Engineer: The target is uroporphyrin-III methyltransferase from Alicyclobacillus: MTISIKRIYTPIDKTDGFRVLVDRLWPRGISKDNARLDMWAKELAPSTELRTWFHANTNEFAQFRERYRAELLSSEEARETMHQLERMAAAGPVTLLYSSRFEPENNASVLAELIQEKTFEPPCDDV

The starting nanobody is: EVQLVESGGGVVQPGGSLRLSCVASRISLSVYQNAWYRQTPGNQRDWLATIYGPNYTTYADSVKGRFTVSRDNAKNTVYLQMNSLRPEDTALYYCRDTINDYWGQGTLVTVSS

Folding the sequences together gives this model.
């Protein structure tokens, strides 16, 4: 199973495989034709509230990660999409695309980690 | 102007079937993605199913195995085949263009014993 992350502004490579945008907003300066997207999974993006909070609190990635994982796991739509991406990654490369300049502290890295855990139930822990 | 028009709703007995249609106008299908939702009075819209560009589909647990989403790109139409209908499936059913966030007006499905 191969899930990679990549900034959408990085040139397209044949090894990208299935290209999935995981941001809510369309990236500035890229046409849909030039992006060569196979899927735009807005349901996998952080909520507007969480994204806005993290942009003002970039030193709080651990809290961002915890809250974002909770958002994903509490959404049936998000869980079903993560299952679909997991199945696709078993058949060929999948690349999660994002626009943030921060690496590895971004939404795509958290999402890739979660999909590779193969556990998509709502969180029950208090940690 | 982009428009989404749902049709195919009606009254059906429990265990029956209906096929909903969602016709889109003035939308390029190269990255077209569509979802179905339903809503009962006083509640938020519940997600049911999504279809992505090359026929990848996802379903809510409440409809898995009973509902099937499909697309006919030549007709610019998305379908929701609903089988084994239950009274709790009674709702307004909405089609959504998930790329552009357009919604249709809804089509009413009533499942009555």
């Amino acid at each position: 199973m191969t899930i990679s992350i990549k900034r959408i502004y990085t040139p397209i490579d044949k090894t990208d495989g299935f290209r999935v945008l995981v941001d809510r907003l369309w990236p500035r300066g890229i046409s849909k034709d030039n992006a060569r997207l196979d899927m735009w999974a807005k349901e996998l993006a952080p909520s507007t509230e969480l994204r806005t909070w993290f942009h003002a609190n970039t030193n709080e990635f651990a809290q961002f990660r915890e809250r974002y994982r909770a958002e994903l796991l509490s959404s049936e739509e998000a869980r079903e999409t993560m299952h679909q991406l997991e199945r696709m990654a078993a058949a060929g490369p999948v690349t999660l695309l994002y626009s943030s300049r921060f690496e590895p502290e971004n939404n795509a890295s958290v999402l890739a980690e979660l999909i590779q855990e193969k556990t998509f139930e709502p969180p029950c822990d208090d940690v | 102007e982009v428009q989404l028009v749902e049709s195919g709703g009606g009254v059906v007995q429990p265990g029956g079937s209906l096929r909903l249609s969602c016709v889109a106008s003035r939308i390029s299908l190269s990255v077209y993605q569509n979802a179905w939702y339903r809503q009962t009075p006083g509640n938020q819209r519940d997600w049911l199913a999504t279809i992505y560009g090359p026929n990848y589909t996802t379903y809510a647990d409440s409809v898995k195995g009973r509902f099937t989403v499909s697309r006919d790109n030549a007709k610019n139409t998305v379908y929701l085949q609903m089988n084994s209908l239950r009274p709790e499936d009674t709702a307004l059913y909405y089609c959504r263009d998930t790329i552009n966030d357009y919604w249709g007006q809804g089509t009413l499905v009533t499942v009555s014993s």

Analyst: The structures and binding effects discussed here may be plausible, but all are computed rather than measured.

Engineer: Numbering sequentially along each chain, what happens with Tyr52 to His and Tyr59 to Gln in the nanobody's CDR2?

Analyst: Predicted binding is much weaker. Tyr52 rests against the target's Met39 and hydrogen-bonds to its Glu43 and Thr81, while the shorter histidine loses the Thr81 bond. Position 59 only grazes target Glu80 either way. The binder's Gln33 also leaves target Trp40 for Glu43, and its Thr50 gains a hydrogen bond to target Glu77. Neither edit can take the blame alone, and the starting design remains the baseline.

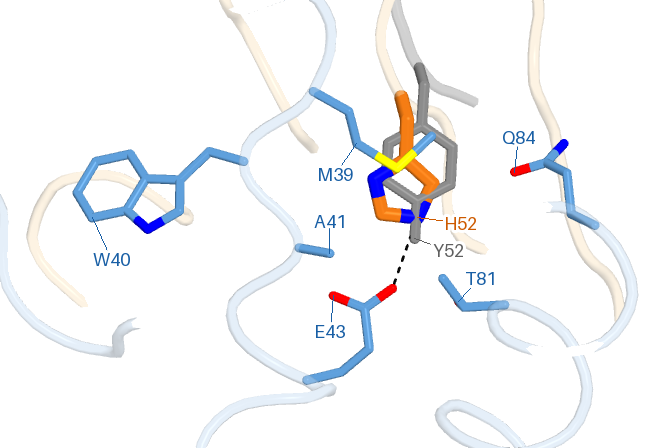
Tyr52 to His, with the old side chain gray, the new one orange, and target residues including Met39, Glu43 and Thr81 blue. Each close-up shows one of several predicted models, with close polar atoms joined by dashes; a bond that most other predictions lack is treated as absent in the text.

Engineer: How about Val31 to His in CDR1, with Pro54 to Lys in CDR2?

Analyst: Predicted affinity increases, and both edits enter the baseline. Valine hardly reached the target's Lys32 and Leu37, whereas histidine lies against its Lys32 and Asp33 and hydrogen-bonds to Asp33. Proline skimmed target Phe18 and Asp38, whereas lysine forms a salt bridge with Asp38. Each edit gives an acidic side chain a polar partner, which plausibly explains their joint gain.

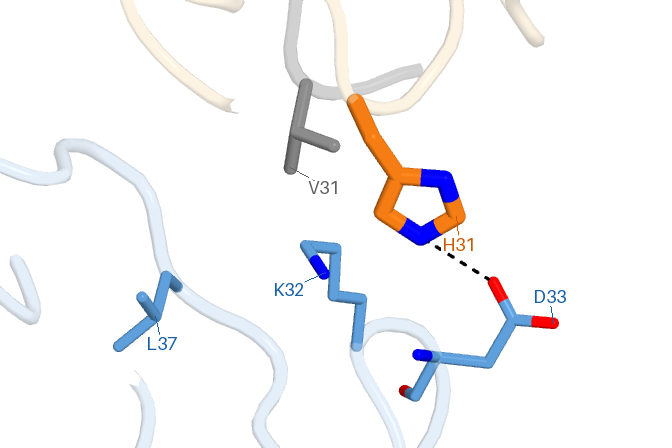
Val31 to His beside the target's Lys32, Asp33 and Leu37.

Engineer: What does Asp101 to Leu do in CDR3?

Analyst: It makes predicted binding far weaker. Asp101 forms a salt bridge with the target's Lys42, and with leucine there the nanobody has no reliable placement. A hydrocarbon side chain cannot pair with that positive charge, so the bridge is probably important.

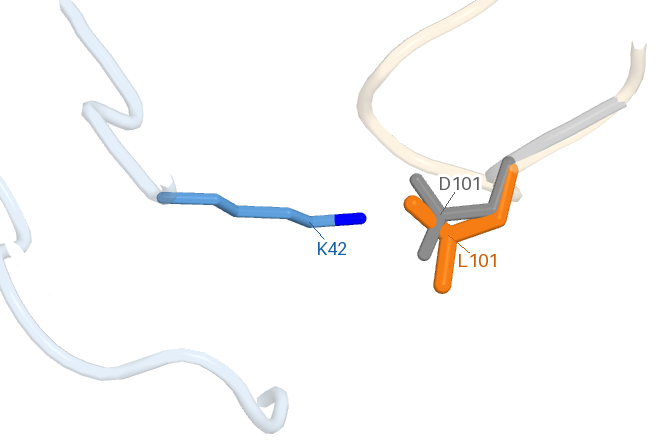
Asp101 to Leu, overlaid on the earlier pose, near target Lys42.

Engineer: And Gln33 to Leu in CDR1, together with Tyr52 to Phe?

Analyst: Predicted affinity drops sharply. Gln33 lies against the target's Trp40 and hydrogen-bonds to its backbone, which leucine's side chain cannot do. Phenylalanine keeps the ring of Tyr52 but lacks the hydroxyl for bonding to target Glu43 and Thr81. No dependable arrangement emerges, and either loss could be responsible.

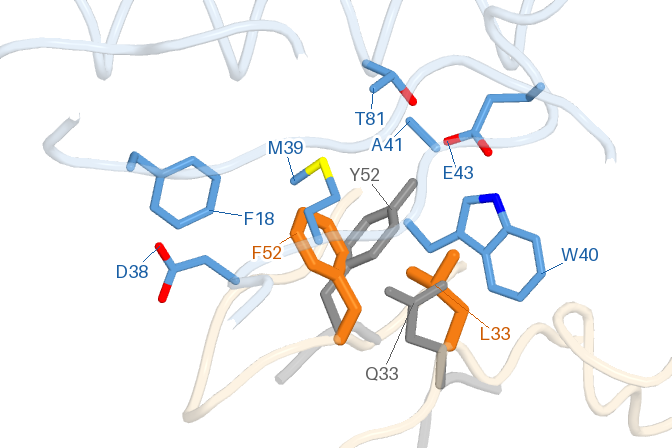
Gln33 to Leu and Tyr52 to Phe, overlaid on the earlier pose, near target Met39, Trp40, Glu43 and Thr81.

Engineer: What comes of His31 to Ala, with Ile99 to Phe in CDR3?

Analyst: Predicted binding is weaker, so the baseline keeps His31 and Ile99. Alanine makes no lasting contact where histidine engaged the target's Lys32 and Asp33. Phenylalanine preserves isoleucine's packing on target Lys32 and Trp40 and its backbone hydrogen bond to Lys42, and also reaches Trp26. Losing the histidine may outweigh that addition, though the larger ring could carry its own cost.

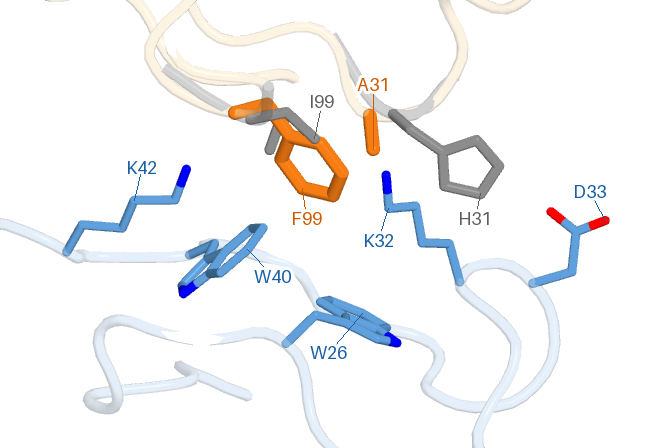
His31 to Ala and Ile99 to Phe among target Trp26, Lys32, Asp33, Trp40 and Lys42.

Engineer: What about Tyr52 to Leu alone?

Analyst: Predicted affinity decreases steeply, and the modelled complex becomes uncertain. Leucine could in principle cover the target's Met39, but it cannot replace tyrosine's hydrogen bonds to Glu43 and Thr81. This single edit suggests that hydrophobicity is not enough here.

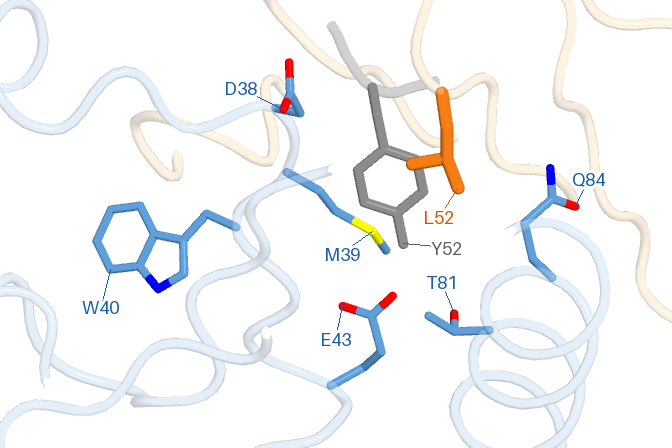
Tyr52 to Leu near target Met39, Glu43 and Thr81.

Engineer: Next door in CDR2, how does Gly53 to Ile fare?

Analyst: Predicted binding is essentially unchanged. Glycine only brushes the target's Asp38, and isoleucine brushes both Leu37 and Asp38. The added bulk seems to fit without finding much to grip, and glycine stays.

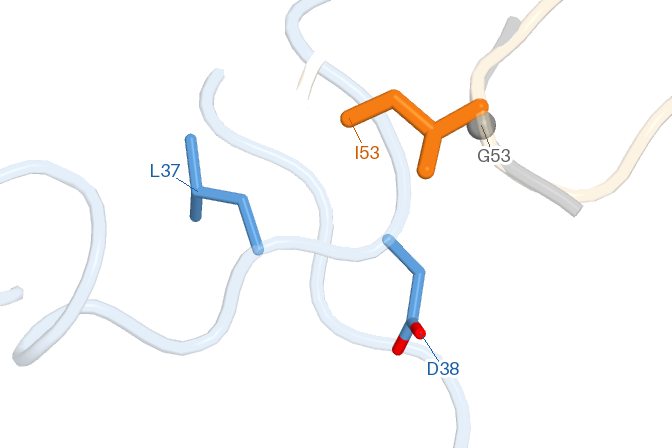
Gly53 to Ile beside target Leu37 and Asp38.

Engineer: And Gly53 to Asp?

Analyst: Again predicted affinity holds about level, and the baseline stands. Like glycine, aspartate makes only glancing contact with the target's Asp38. Two nearby acids might repel, but this side chain appears too loosely engaged for its charge to matter.

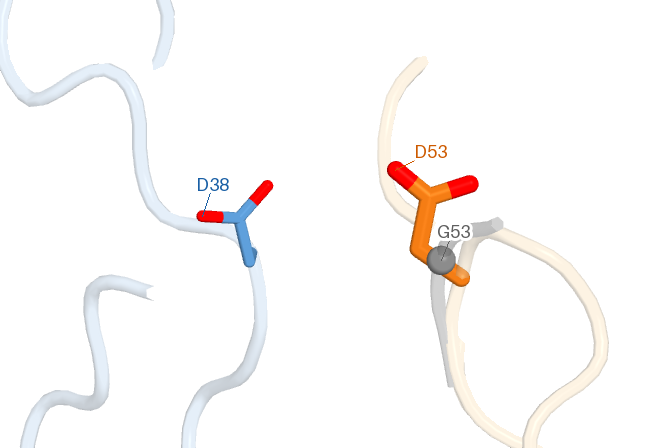
Gly53 to Asp beside target Asp38.

Engineer: Farther along CDR2, what does Tyr56 to Arg give?

Analyst: Much weaker predicted binding. Tyr56 sits against the target's Phe18 and Met88, a hydrophobic patch where a strand meets a helix. Arginine brings a charged tip that probably suits this surface poorly, and the variant finds no convincing way to dock.

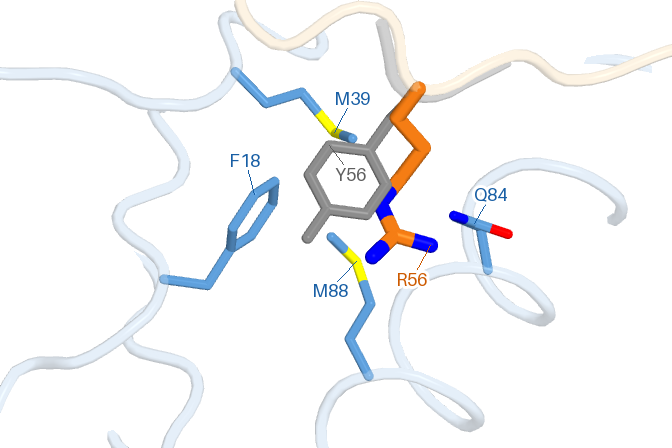
Tyr56 to Arg, overlaid on the earlier pose, near target Phe18, Gln84 and Met88.

Engineer: Suppose the edits are Tyr56 to Ser and Tyr59 to His.

Analyst: Predicted affinity falls a long way, and the nanobody's position is left in doubt. Small, polar serine offers little to cover the target's Phe18 and Met88. Tyr59 was only at the fringe of target Glu80, so position 56 is the likelier cause, though the pair cannot be separated.

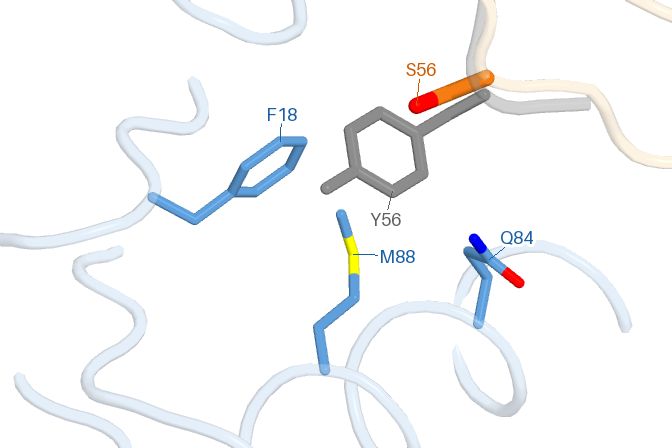
Tyr56 to Ser, overlaid on the earlier pose, near target Phe18, Gln84 and Met88.

Engineer: What of His31 to Tyr, with Thr50 to Val in CDR2?

Analyst: Predicted binding is far weaker, with no trustworthy complex to inspect. Tyrosine is longer than histidine and may not reproduce its fit against the target's Lys32 and Asp33. Valine removes a hydroxyl from a residue that scarcely meets target Glu77. The contacts don't reveal which edit matters more.

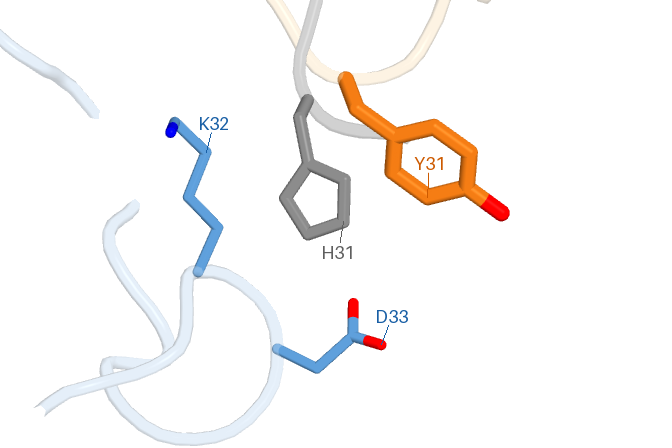
His31 to Tyr, overlaid on the earlier pose, beside target Lys32 and Asp33.

Engineer: How do Tyr52 to Gln and Lys54 to Arg do together?

Analyst: They bring a large decrease in predicted affinity, and the docking is unresolved. Arginine retains the charge that lysine uses to pair with the target's Asp38. Glutamine can hydrogen-bond, but lacks tyrosine's reach toward target Glu43 and Thr81 and its ring against Met39. I suspect position 52, although arginine is not cleared.

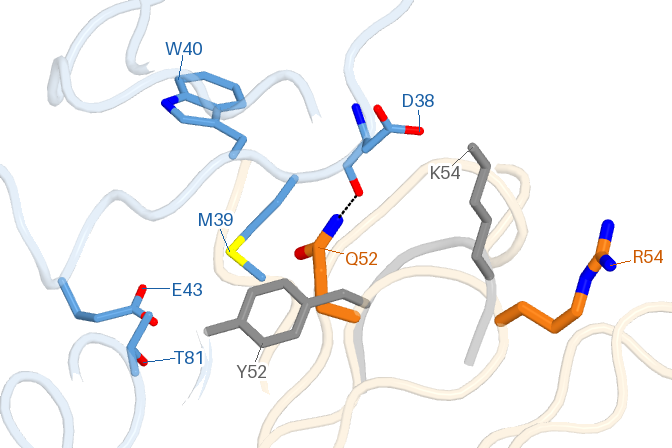
Tyr52 to Gln and Lys54 to Arg near target Asp38, Met39, Glu43 and Thr81.

Engineer: And Tyr52 to Trp combined with Tyr56 to Arg?

Analyst: Predicted binding is again much weaker, without a credible placement. Tryptophan changes the ring shape against the target's Met39 and removes the hydroxyl serving Glu43 and Thr81. But Arg56, which replaces the packing on target Phe18 and Met88, is already damaging alone, so this variant says little about tryptophan.

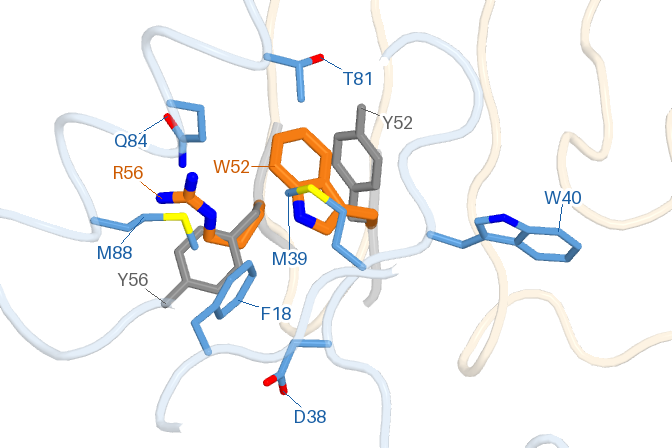
Tyr52 to Trp and Tyr56 to Arg, overlaid on the earlier pose, near target Phe18, Met39, Thr81 and Met88.

Engineer: What happens with Tyr56 to Val?

Analyst: Predicted binding is stronger, and Val56 joins the baseline. Valine keeps tyrosine's contacts with the target's Phe18 and Met88 and also meets Gln84. Its neighbors gain too: Gly53 makes a backbone-to-backbone hydrogen bond with target Asp38, Lys54 leans on target Phe18, and the backbone of Thr57 bonds to target Gln84. A compact nonpolar side chain may let CDR2 settle closer while still covering the patch, which neither serine nor arginine would do well.

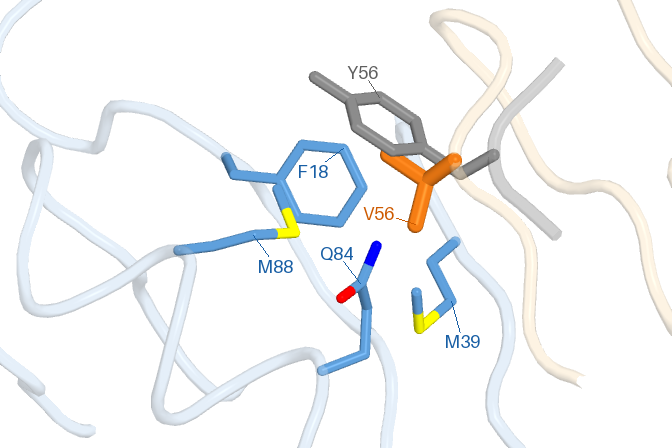
Tyr56 to Val among target Phe18, Met39, Gln84 and Met88.

Engineer: On that baseline, what does Tyr52 to Arg do?

Analyst: Predicted affinity decreases greatly, and no clear binding arrangement remains. Arginine might seem a natural partner for the target's Glu43, but tyrosine also packs on Met39 and bonds to Thr81. The site seems to need a rigid ring and hydroxyl together, consistent with every replacement tried there.

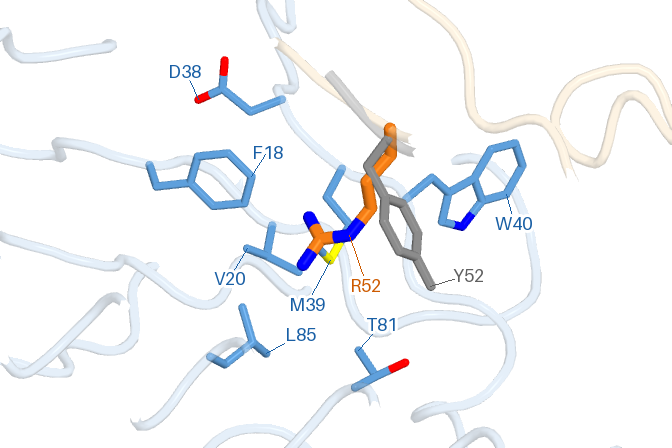
Tyr52 to Arg, overlaid on the earlier pose, near target Met39, Trp40 and Thr81.

Engineer: How about Gln33 to Trp?

Analyst: That leaves predicted binding far weaker and the complex poorly defined. Glutamine's slim amide bonds to the backbone of the target's Trp40 while the side chain rests against that residue. A bulky indole probably cannot match this geometry, and leucine earlier lacked the amide too.

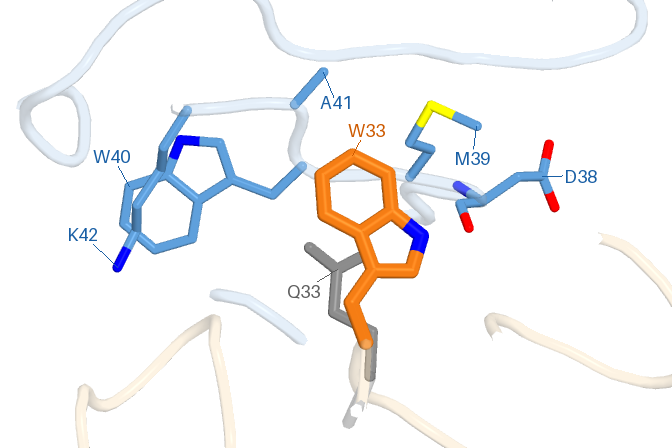
Gln33 to Trp, overlaid on the earlier pose, near target Met39, Trp40 and Lys42.

Engineer: What about Tyr52 to Gly with Ile99 to Phe?

Analyst: The decrease in predicted affinity is large, and the variant cannot be placed with confidence. Glycine removes the whole side chain that engaged the target's Met39, Glu43 and Thr81. Phenylalanine enlarges the residue facing target Lys32 and Trp40, but an earlier variant carrying it still docked, so glycine is the more likely cause.

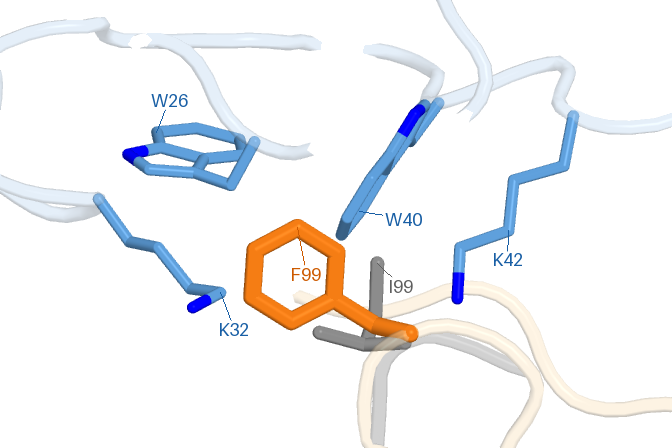
Ile99 to Phe, overlaid on the earlier pose, near target Trp26, Lys32, Trp40 and Lys42.

Engineer: And Val56 to Lys?

Analyst: Predicted binding becomes much weaker, with no settled orientation. Valine fits against the target's Phe18, Gln84 and Met88. Lysine, like arginine, puts a long, charged side chain at this mostly nonpolar patch, a probable mismatch. Val56 stays.

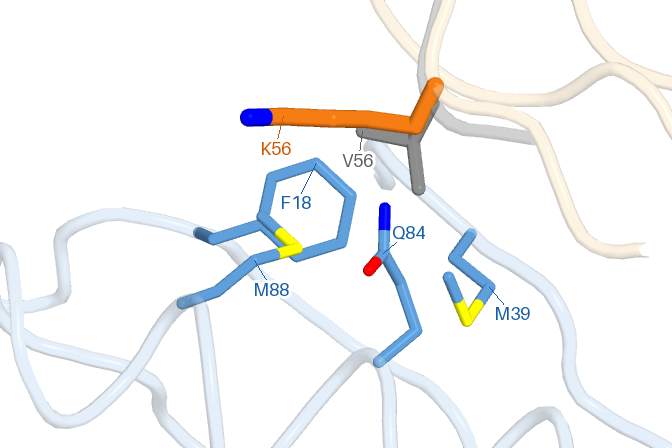
Val56 to Lys, overlaid on the earlier pose, near target Phe18, Gln84 and Met88.

Engineer: Which design comes out best overall?

Analyst: The one carrying Val31 to His, Pro54 to Lys and Tyr56 to Val. Its predicted binding is much stronger than the starting nanobody's, and its interface is modelled with confidence.

Its sequence is: EVQLVESGGGVVQPGGSLRLSCVASRISLSHYQNAWYRQTPGNQRDWLATIYGKNVTTYADSVKGRFTVSRDNAKNTVYLQMNSLRPEDTALYYCRDTINDYWGQGTLVTVSS

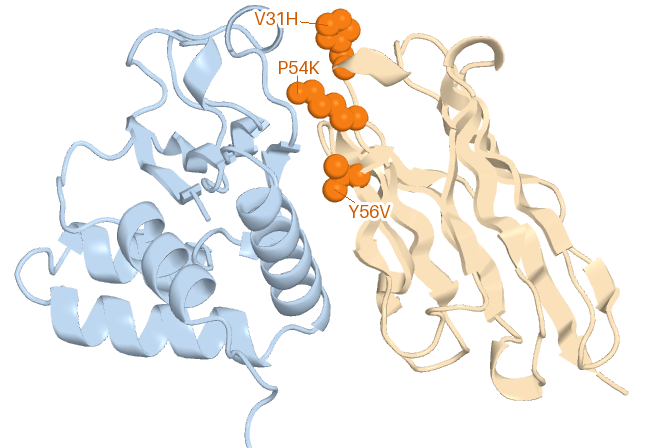
The whole final complex, with the target pale blue, the binder pale orange, and side chains that differ from the start as orange spheres.

Engineer: So what does this target want from a binder?

Analyst: The predictions favor keeping Tyr52 for the target's Met39, Glu43 and Thr81, Gln33 for its Trp40, and a negative charge at binder position 101 for its Lys42. They favor a compact hydrophobic residue at binder position 56, against target Phe18 and Met88. His31 and Lys54, facing target Asp33 and Asp38, are favored as a pair.

In the modelled complex, the binder's Thr98 and Ile99 also hold target Lys42 through their backbones. Its framework Trp47 lies along the acidic helix bearing target Glu76, Glu77 and Glu80, and its Lys64 pairs with Glu80, though neither framework residue is varied here. Binder position 53 tolerates both isoleucine and aspartate without benefit.

The predictions argue against replacing the binder's Tyr52, adding bulk at its position 33, making position 101 hydrophobic, or putting a long, positively charged side chain at position 56.